Mutational analysis of a minibinder against DinB

The target was the damage-inducible protein DinB from Chloroflexota.

Target sequence: MENLNKSALLVLHKYNSYANNLVLQTAAEMDETAFTGQSSPSHGSVQALLTHMLTTEFFFLARSEGKPVNPKSAPDKTLSLPEITAAFNQIADERLKYLNWVSEEKLLEIIDIPIGGQPFKLARWQLLTQSLLHSAHHRGELSIVMTGLGHPLPTLDAIIEFIHESGQNWPW

Starting binder sequence: SQEEKEELAIEVFRNVVKYQMKKITLEQLTERAKSLIQQMKDAGASDDEIKELLKAEYKEFDILLDVRPRLYKEIVKLVN

Predicted complex (target, then binder):
Amino acid sequence: MENLNKSALLVLHKYNSYANNLVLQTAAEMDETAFTGQSSPSHGSVQALLTHMLTTEFFFLARSEGKPVNPKSAPDKTLSLPEITAAFNQIADERLKYLNWVSEEKLLEIIDIPIGGQPFKLARWQLLTQSLLHSAHHRGELSIVMTGLGHPLPTLDAIIEFIHESGQNWPW
Amino acid sequence: SQEEKEELAIEVFRNVVKYQMKKITLEQLTERAKSLIQQMKDAGASDDEIKELLKAEYKEFDILLDVRPRLYKEIVKLVN
Repeated sequence: MENLNKSALLVLHKYNSYANNLVLQTAAEMDETAFTGQSSPSHGSVQALLTHMLTTEFFFLARSEGKPVNPKSAPDKTLSLPEITAAFNQIADERLKYLNWVSEEKLLEIIDIPIGGQPFKLARWQLLTQSLLHSAHHRGELSIVMTGLGHPLPTLDAIIEFIHESGQNWPW
Repeated sequence: SQEEKEELAIEVFRNVVKYQMKKITLEQLTERAKSLIQQMKDAGASDDEIKELLKAEYKEFDILLDVRPRLYKEIVKLVN
């Protein structure tokens, strides 16, 4: 019965891209040692954590779109920050186009999502919601980690993005 | 069979997830992982084959369930 509709997903994914861009802009100020050093408890480095977030956003979008994707064959390639940034921008653009195109009925459709050999079934809107919440909690980790490295994130509070979306400007 | 070896590798990471969900202790995870790795060896898998199976399954569990790279690395050390 309850779901996140198309309008809500569009709002939340625009915020997700906004917040990711703030992280990426801050990461661009880090030197290589800070960026690649072992600072992330969950995934090793800031680089590795950003790559994990990227790979996960790619997977859930592709699965929602019905595109073939095999997480077991994900490449092991280390990505530079410019490559990570370009890939996040590409995913954000593709996701925006998909969400503008896809119907509410399609977002409610249950699809197969095997997890660890278990044949689970979830709605497309749930896969897209998982992506949002997943990146949000890793941005929380990034905030702590990057602050400790001397590169605190700017405020990520969504209210600032909502104010800008309404045609207003944050005055401070 | 290949299918049996793959299923054993999957079960290793199911147990990692149980640990991350606080359903089992680290000691229980280690014991179960050692047993599952031994079962793969008993099924004829070489050390290299076991590491490749674990790597493939780790990628899926990382993406879907945030299995920690540090735990994966500790699991791989148990192969030899």

All structures and binding outcomes described here were predicted computationally rather than measured.

The first variant introduced I10H, A56Q, K59L and V67N into the starting binder, the initial parent. Binder Ile10 had rested on target Gly116, Ala56 had grazed target Lys72, and Val67 had lacked a stable partner. Binder Lys59, in helix 3, had lain against target Lys72 and Ala74, hydrogen-bonding to the latter's backbone and pairing with target Asp76. The calculation strongly disfavored the variant and gave no reliable complex. Loss of the lysine's polar interactions may have contributed.

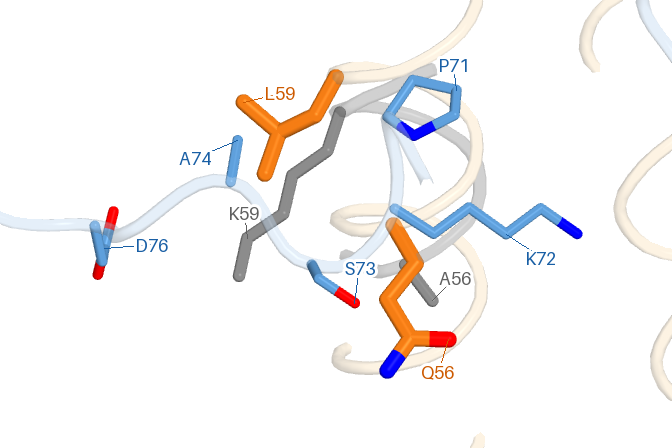
Mutations K59L and A56Q near target Lys72, Ala74 and Asp76, with old side chains in gray, new ones in orange and target residues in blue. The close-ups each come from a single predicted structure, whose polar contacts are dashed; only those that persist from model to model count as bonds in the text.

I10E, R14L, D66I and R68Q were combined next. Binder Ile10 and Arg14, in helix 1, had met target Gly116, the arginine by a hydrogen bond to its backbone. In the binder loop, Asp66 had hydrogen-bonded to target His52, His134, His137 and His138, and Arg68 had brushed target Ser42. The variant ranked lower. Its placement was uncertain, possibly because an isoleucine side chain cannot hydrogen-bond to histidines.

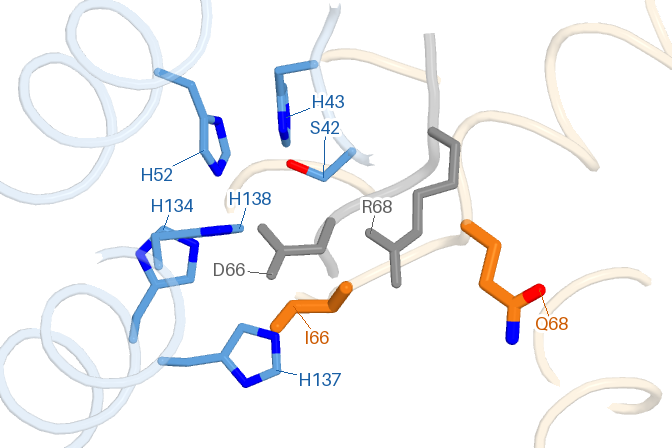
D66I and R68Q with target Ser42, His52, His134, His137 and His138.

K59Q and D66L removed the binder charges facing target Asp76 and the histidine cluster, respectively. The predicted effect was strongly negative. No dependable binding mode emerged, suggesting that one or both charges mattered.

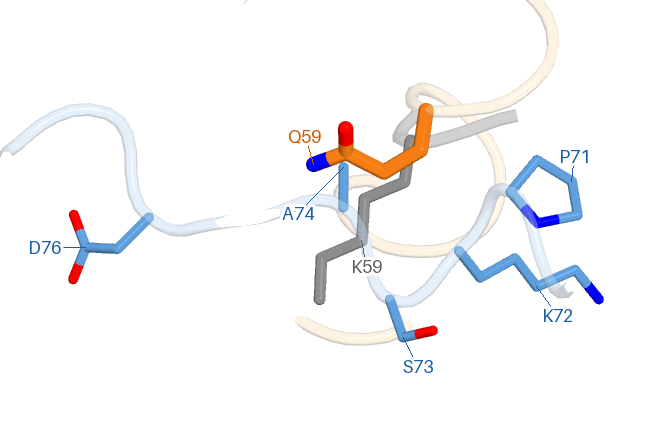
K59Q beside target Lys72, Ala74 and Asp76.

Another variant carried I10V, R14H, E60K and R68F. Besides the binder residues near target Gly116 and Ser42, it replaced Glu60, which had touched target Pro71, formed a salt bridge with target Lys72 and bonded to the Gly116 backbone. It ranked far below the parent and could not be placed reliably. Repulsion between the new lysine and target Lys72 was one possible cause.

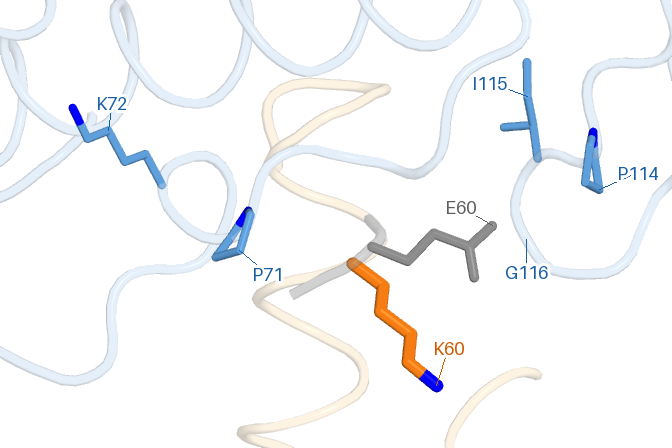
E60K near target Pro71, Lys72 and Gly116.

E57K, K59Q, L64M and D66K altered the binder's charged partners for target Lys72, Asp76 and the histidines, along with Leu64, which had nestled against target Phe59, Phe60 and Ile115. These mutations were expected to reduce affinity greatly. The complex was unresolved, although two charge reversals seemed likelier causes than the conservative methionine.

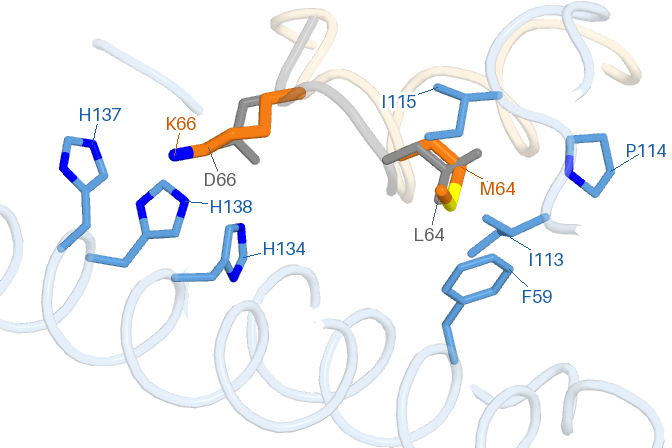
L64M and D66K with target Phe59, Ile115, His134 and His138.

I10A, E60A and D66W changed binder side chains that had engaged target Gly116, Pro71, Lys72 and the histidines. This combination was heavily disfavored and had no credible bound structure. The alanines probably gave up contacts, while tryptophan may have been too bulky for the polar site.

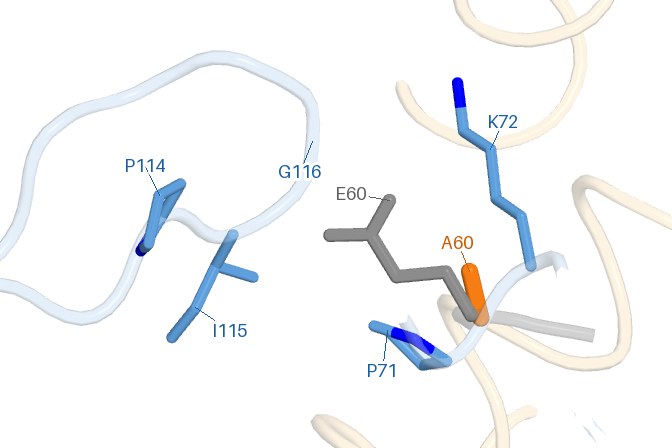
E60A beside target Pro71, Lys72 and Gly116.

D62Y and R70N replaced binder Asp62, previously hydrogen-bonded to target His43 and His52, and Arg70, a helix 4 residue without a consistent contact. The variant ranked higher and became the parent. Tyr62 lay against target His52, while Asn70 contacted target Ser42 and formed a main-chain hydrogen bond with it. Binder Asp66 gained packing against target His134, although Glu60 lost its salt bridge. Either aromatic packing or the added hold on the target loop could have supplied the benefit.

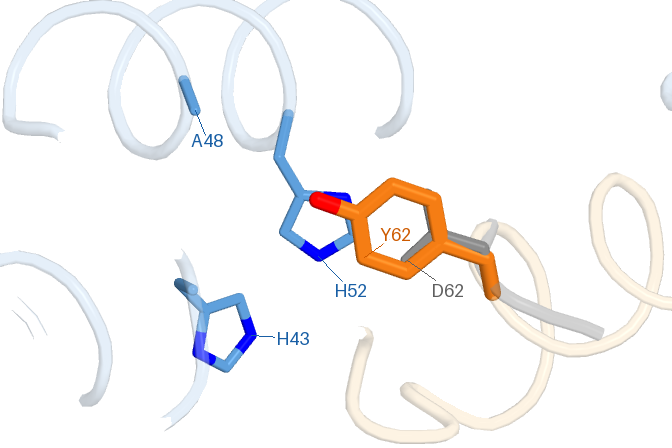
D62Y with target His43, Ala48 and His52.

R14M, E60S, Y62F and I63Y were made in this new parent. Binder Arg14 and Glu60 had bonded to target Gly116, Tyr62 had met target His52, and Ile63 had fitted among target Thr55, Phe59 and Pro71. A large reduction in affinity was predicted, with no trustworthy arrangement of the chains. Crowding at position 63 or loss of the Gly116 bonds might have been responsible.

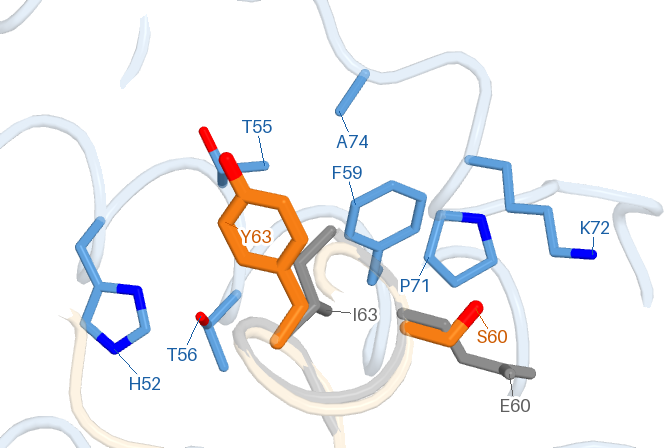
I63Y and E60S near target Thr55, Phe59, Pro71 and Lys72.

L64I and D66E reshaped the binder leucine lying on target Phe60 and Ile115 and lengthened the aspartate at the histidines. The predicted effect was negative. Ile64 kept target Ile115 but exchanged Phe60 for Phe59, Glu66 exchanged target His137 for His43, and Tyr62 also reached target His43. These similar contacts did not clearly explain the decline.

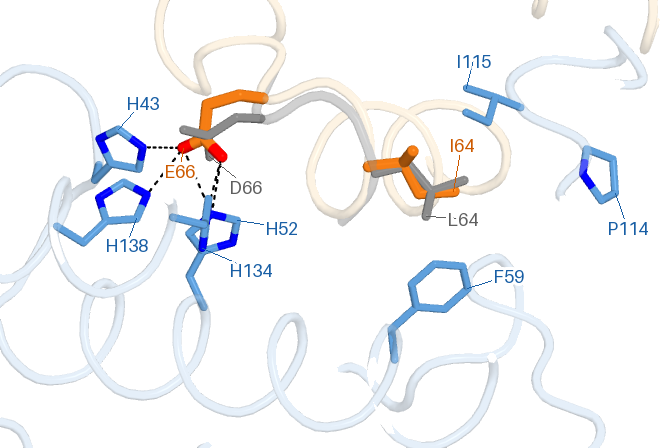
D66E and L64I with target His43, His52, Phe59 and Ile115.

Y62K, L65I and N70R replaced binder residues that had touched target His52, Ile115 and Ser42, respectively. The variant ranked much lower. Lys62 still met target His52, but Ile65 had no lasting contact, Arg70 only skimmed target Pro41 and Ser42, and Glu60 lost its bond to target Gly116. Loosening at several points probably accounted for the result.

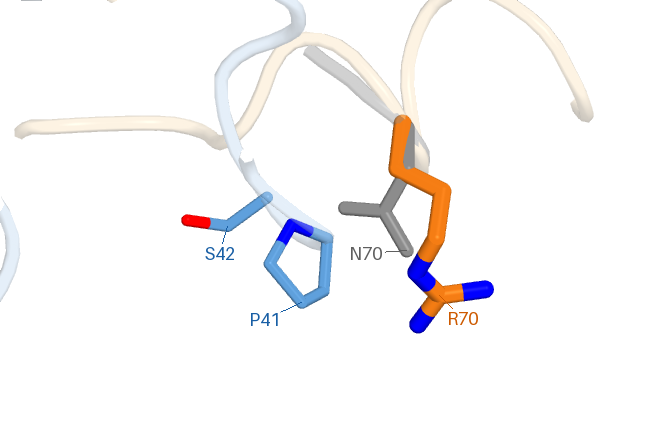
N70R beside target Pro41 and Ser42.

I63L and D66H changed the binder residues seated against target Thr55, Phe59 and Pro71 and within the histidine cluster, respectively. The pair was strongly disfavored by the calculation. No convincing complex formed, perhaps because the carboxylate was missing, although altered branching at position 63 could also have mattered.

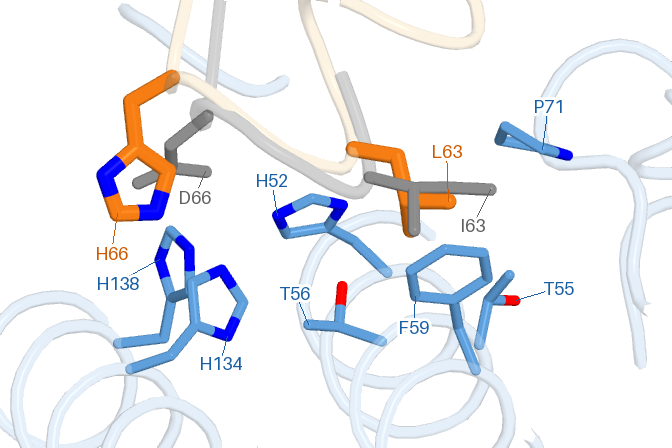
I63L and D66H with target His52, Thr55, Phe59, His134 and His138.

K59N, E60L and L64P all fell in binder helix 3. Lys59 had paired with target Asp76, Glu60 had bonded to target Gly116, and Leu64 had covered target Phe60 and Ile115. Affinity was expected to fall sharply, and the binding geometry was indeterminate. Proline may have distorted the helix, compounding the loss of polar contacts.

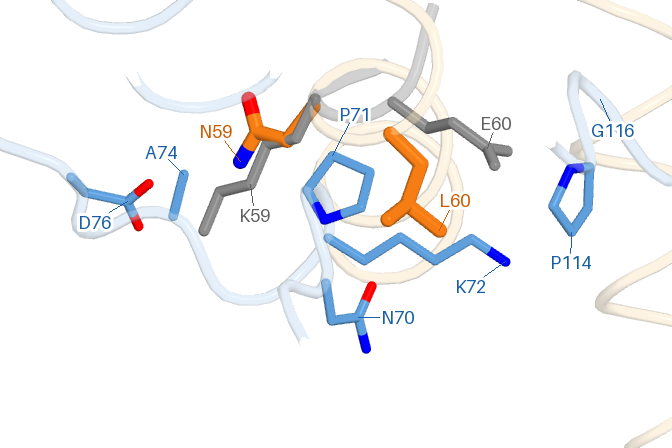
E60L and K59N near target Lys72, Asp76 and Gly116, with the variant superimposed on the parent's pose.

The next variant combined I10L, E60D, D66E and R68T. Binder Ile10 and Glu60 had contacted target Gly116, with the glutamate also lying along target Pro71 and Lys72. Binder Asp66 had bonded to the histidines, and Arg68 had grazed target Ser42 and His43. The predicted effect was large and negative. Leu10 and Asp60 retained target Gly116, Thr68 rested on target Ser42, and binder Tyr62 and Asn70 gained hydrogen bonds. However, Asp60 no longer reached target Pro71 or Lys72, Glu57 lost packing on that lysine, and Glu66 lacked the bond to target His137. Both acidic replacements preserved charge, so side-chain length may have mattered.

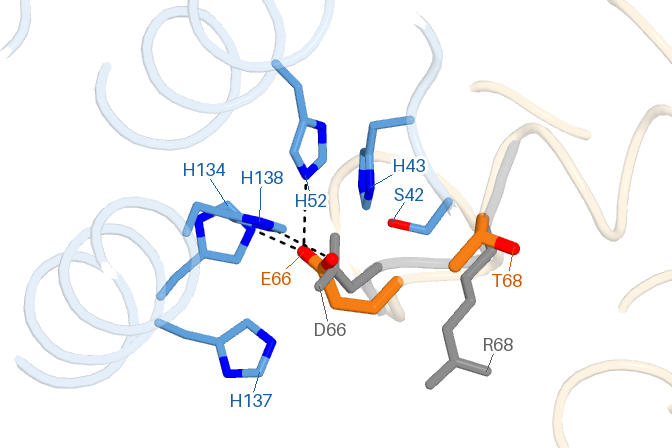
D66E and R68T with target Ser42, His52, His134, His137 and His138.

I50V, A56E, L64Y and R68E were then tested together. Binder Ile50 had made no regular contact, Ala56 and Arg68 had lightly touched target Lys72 and Ser42/His43, respectively, and Leu64 had met target Phe60 and Ile115. The calculation favored this variant, which was carried forward. Tyr64 spanned target Phe59, Phe60, Arg63, Pro71, Ile113 and Ile115, and Glu68 settled against target Ser42, while Val50 and Glu56 gained no partners. Binder Lys59 and Asn70 added hydrogen bonds to the target backbone, although Glu57 and Glu60 lost packing against target Lys72. Fuller coverage of the largely hydrophobic patch by tyrosine was a plausible explanation, but no variant isolated it.

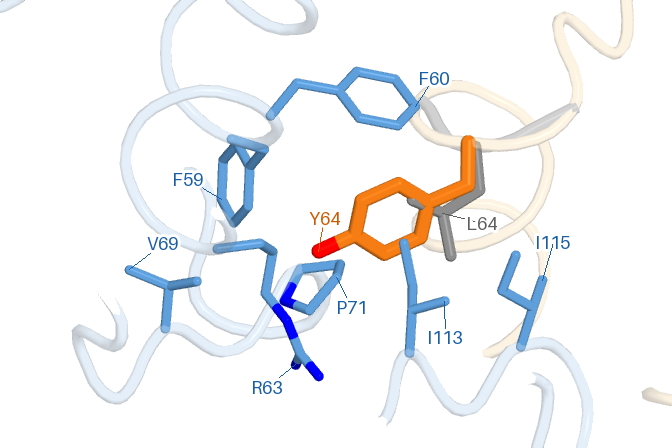
L64Y with target Phe59, Phe60, Arg63, Pro71, Ile113 and Ile115.

M40I, D47K and P69E replaced binder Met40 and Asp47, neither in sustained contact with the target, and Pro69, which had leaned on target His43 from helix 4. The mutations were expected to enhance affinity and were retained. Glu69 kept the packing and formed hydrogen bonds through its backbone to target Ser42 and His43, while Ile40 and Lys47 found no partners. Binder Tyr62 extended to target His43 and Thr55, although Asp66 lost its bond to target His134 and Glu56 approached the like-charged target Asp76. Replacing proline made a backbone NH available, which may have helped, but the three mutations were not tested separately.

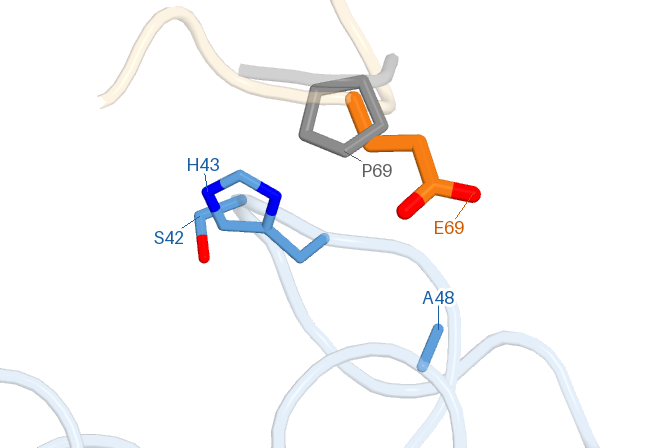
P69E beside target Ser42, His43 and Ala48.

This last variant was the best overall, ranking far above the starting binder with a confidently predicted interface. It carried M40I, D47K, I50V, A56E, D62Y, L64Y, R68E, P69E and R70N.

Final binder sequence: SQEEKEELAIEVFRNVVKYQMKKITLEQLTERAKSLIQQIKDAGASKDEVKELLKEEYKEFYIYLDVEENLYKEIVKLVN

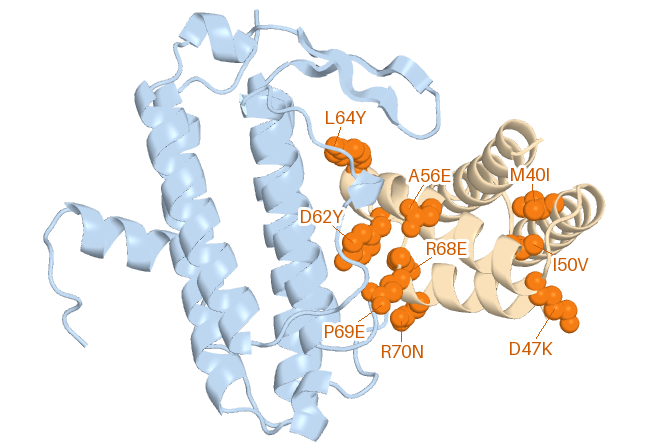
The final complex, with the target in pale blue, the binder in pale orange and side chains that differ from the start as orange spheres.

The predictions favored an interface carried by binder helix 3, the following loop and the start of helix 4, although each positional preference was inferred from grouped mutations. They favored a short carboxylate at binder position 66 among the target histidines, Lys59 opposite target Asp76, and Glu60, Ile10 and Arg14 at target Gly116. Aliphatic Ile63 and Leu65 suited the nonpolar surface, with tyrosines at 62 against target His52 and at 64 over target Phe60, Ile113 and Ile115. Binder Glu69 and Asn70 suited hydrogen bonding to the target loop around Ser42. Every variant that replaced binder Asp66, Lys59, Glu60 or Ile63 was disfavored, even when the substitution was conservative, and the predictions also argued against positive charges facing target Lys72 and proline within binder helix 3.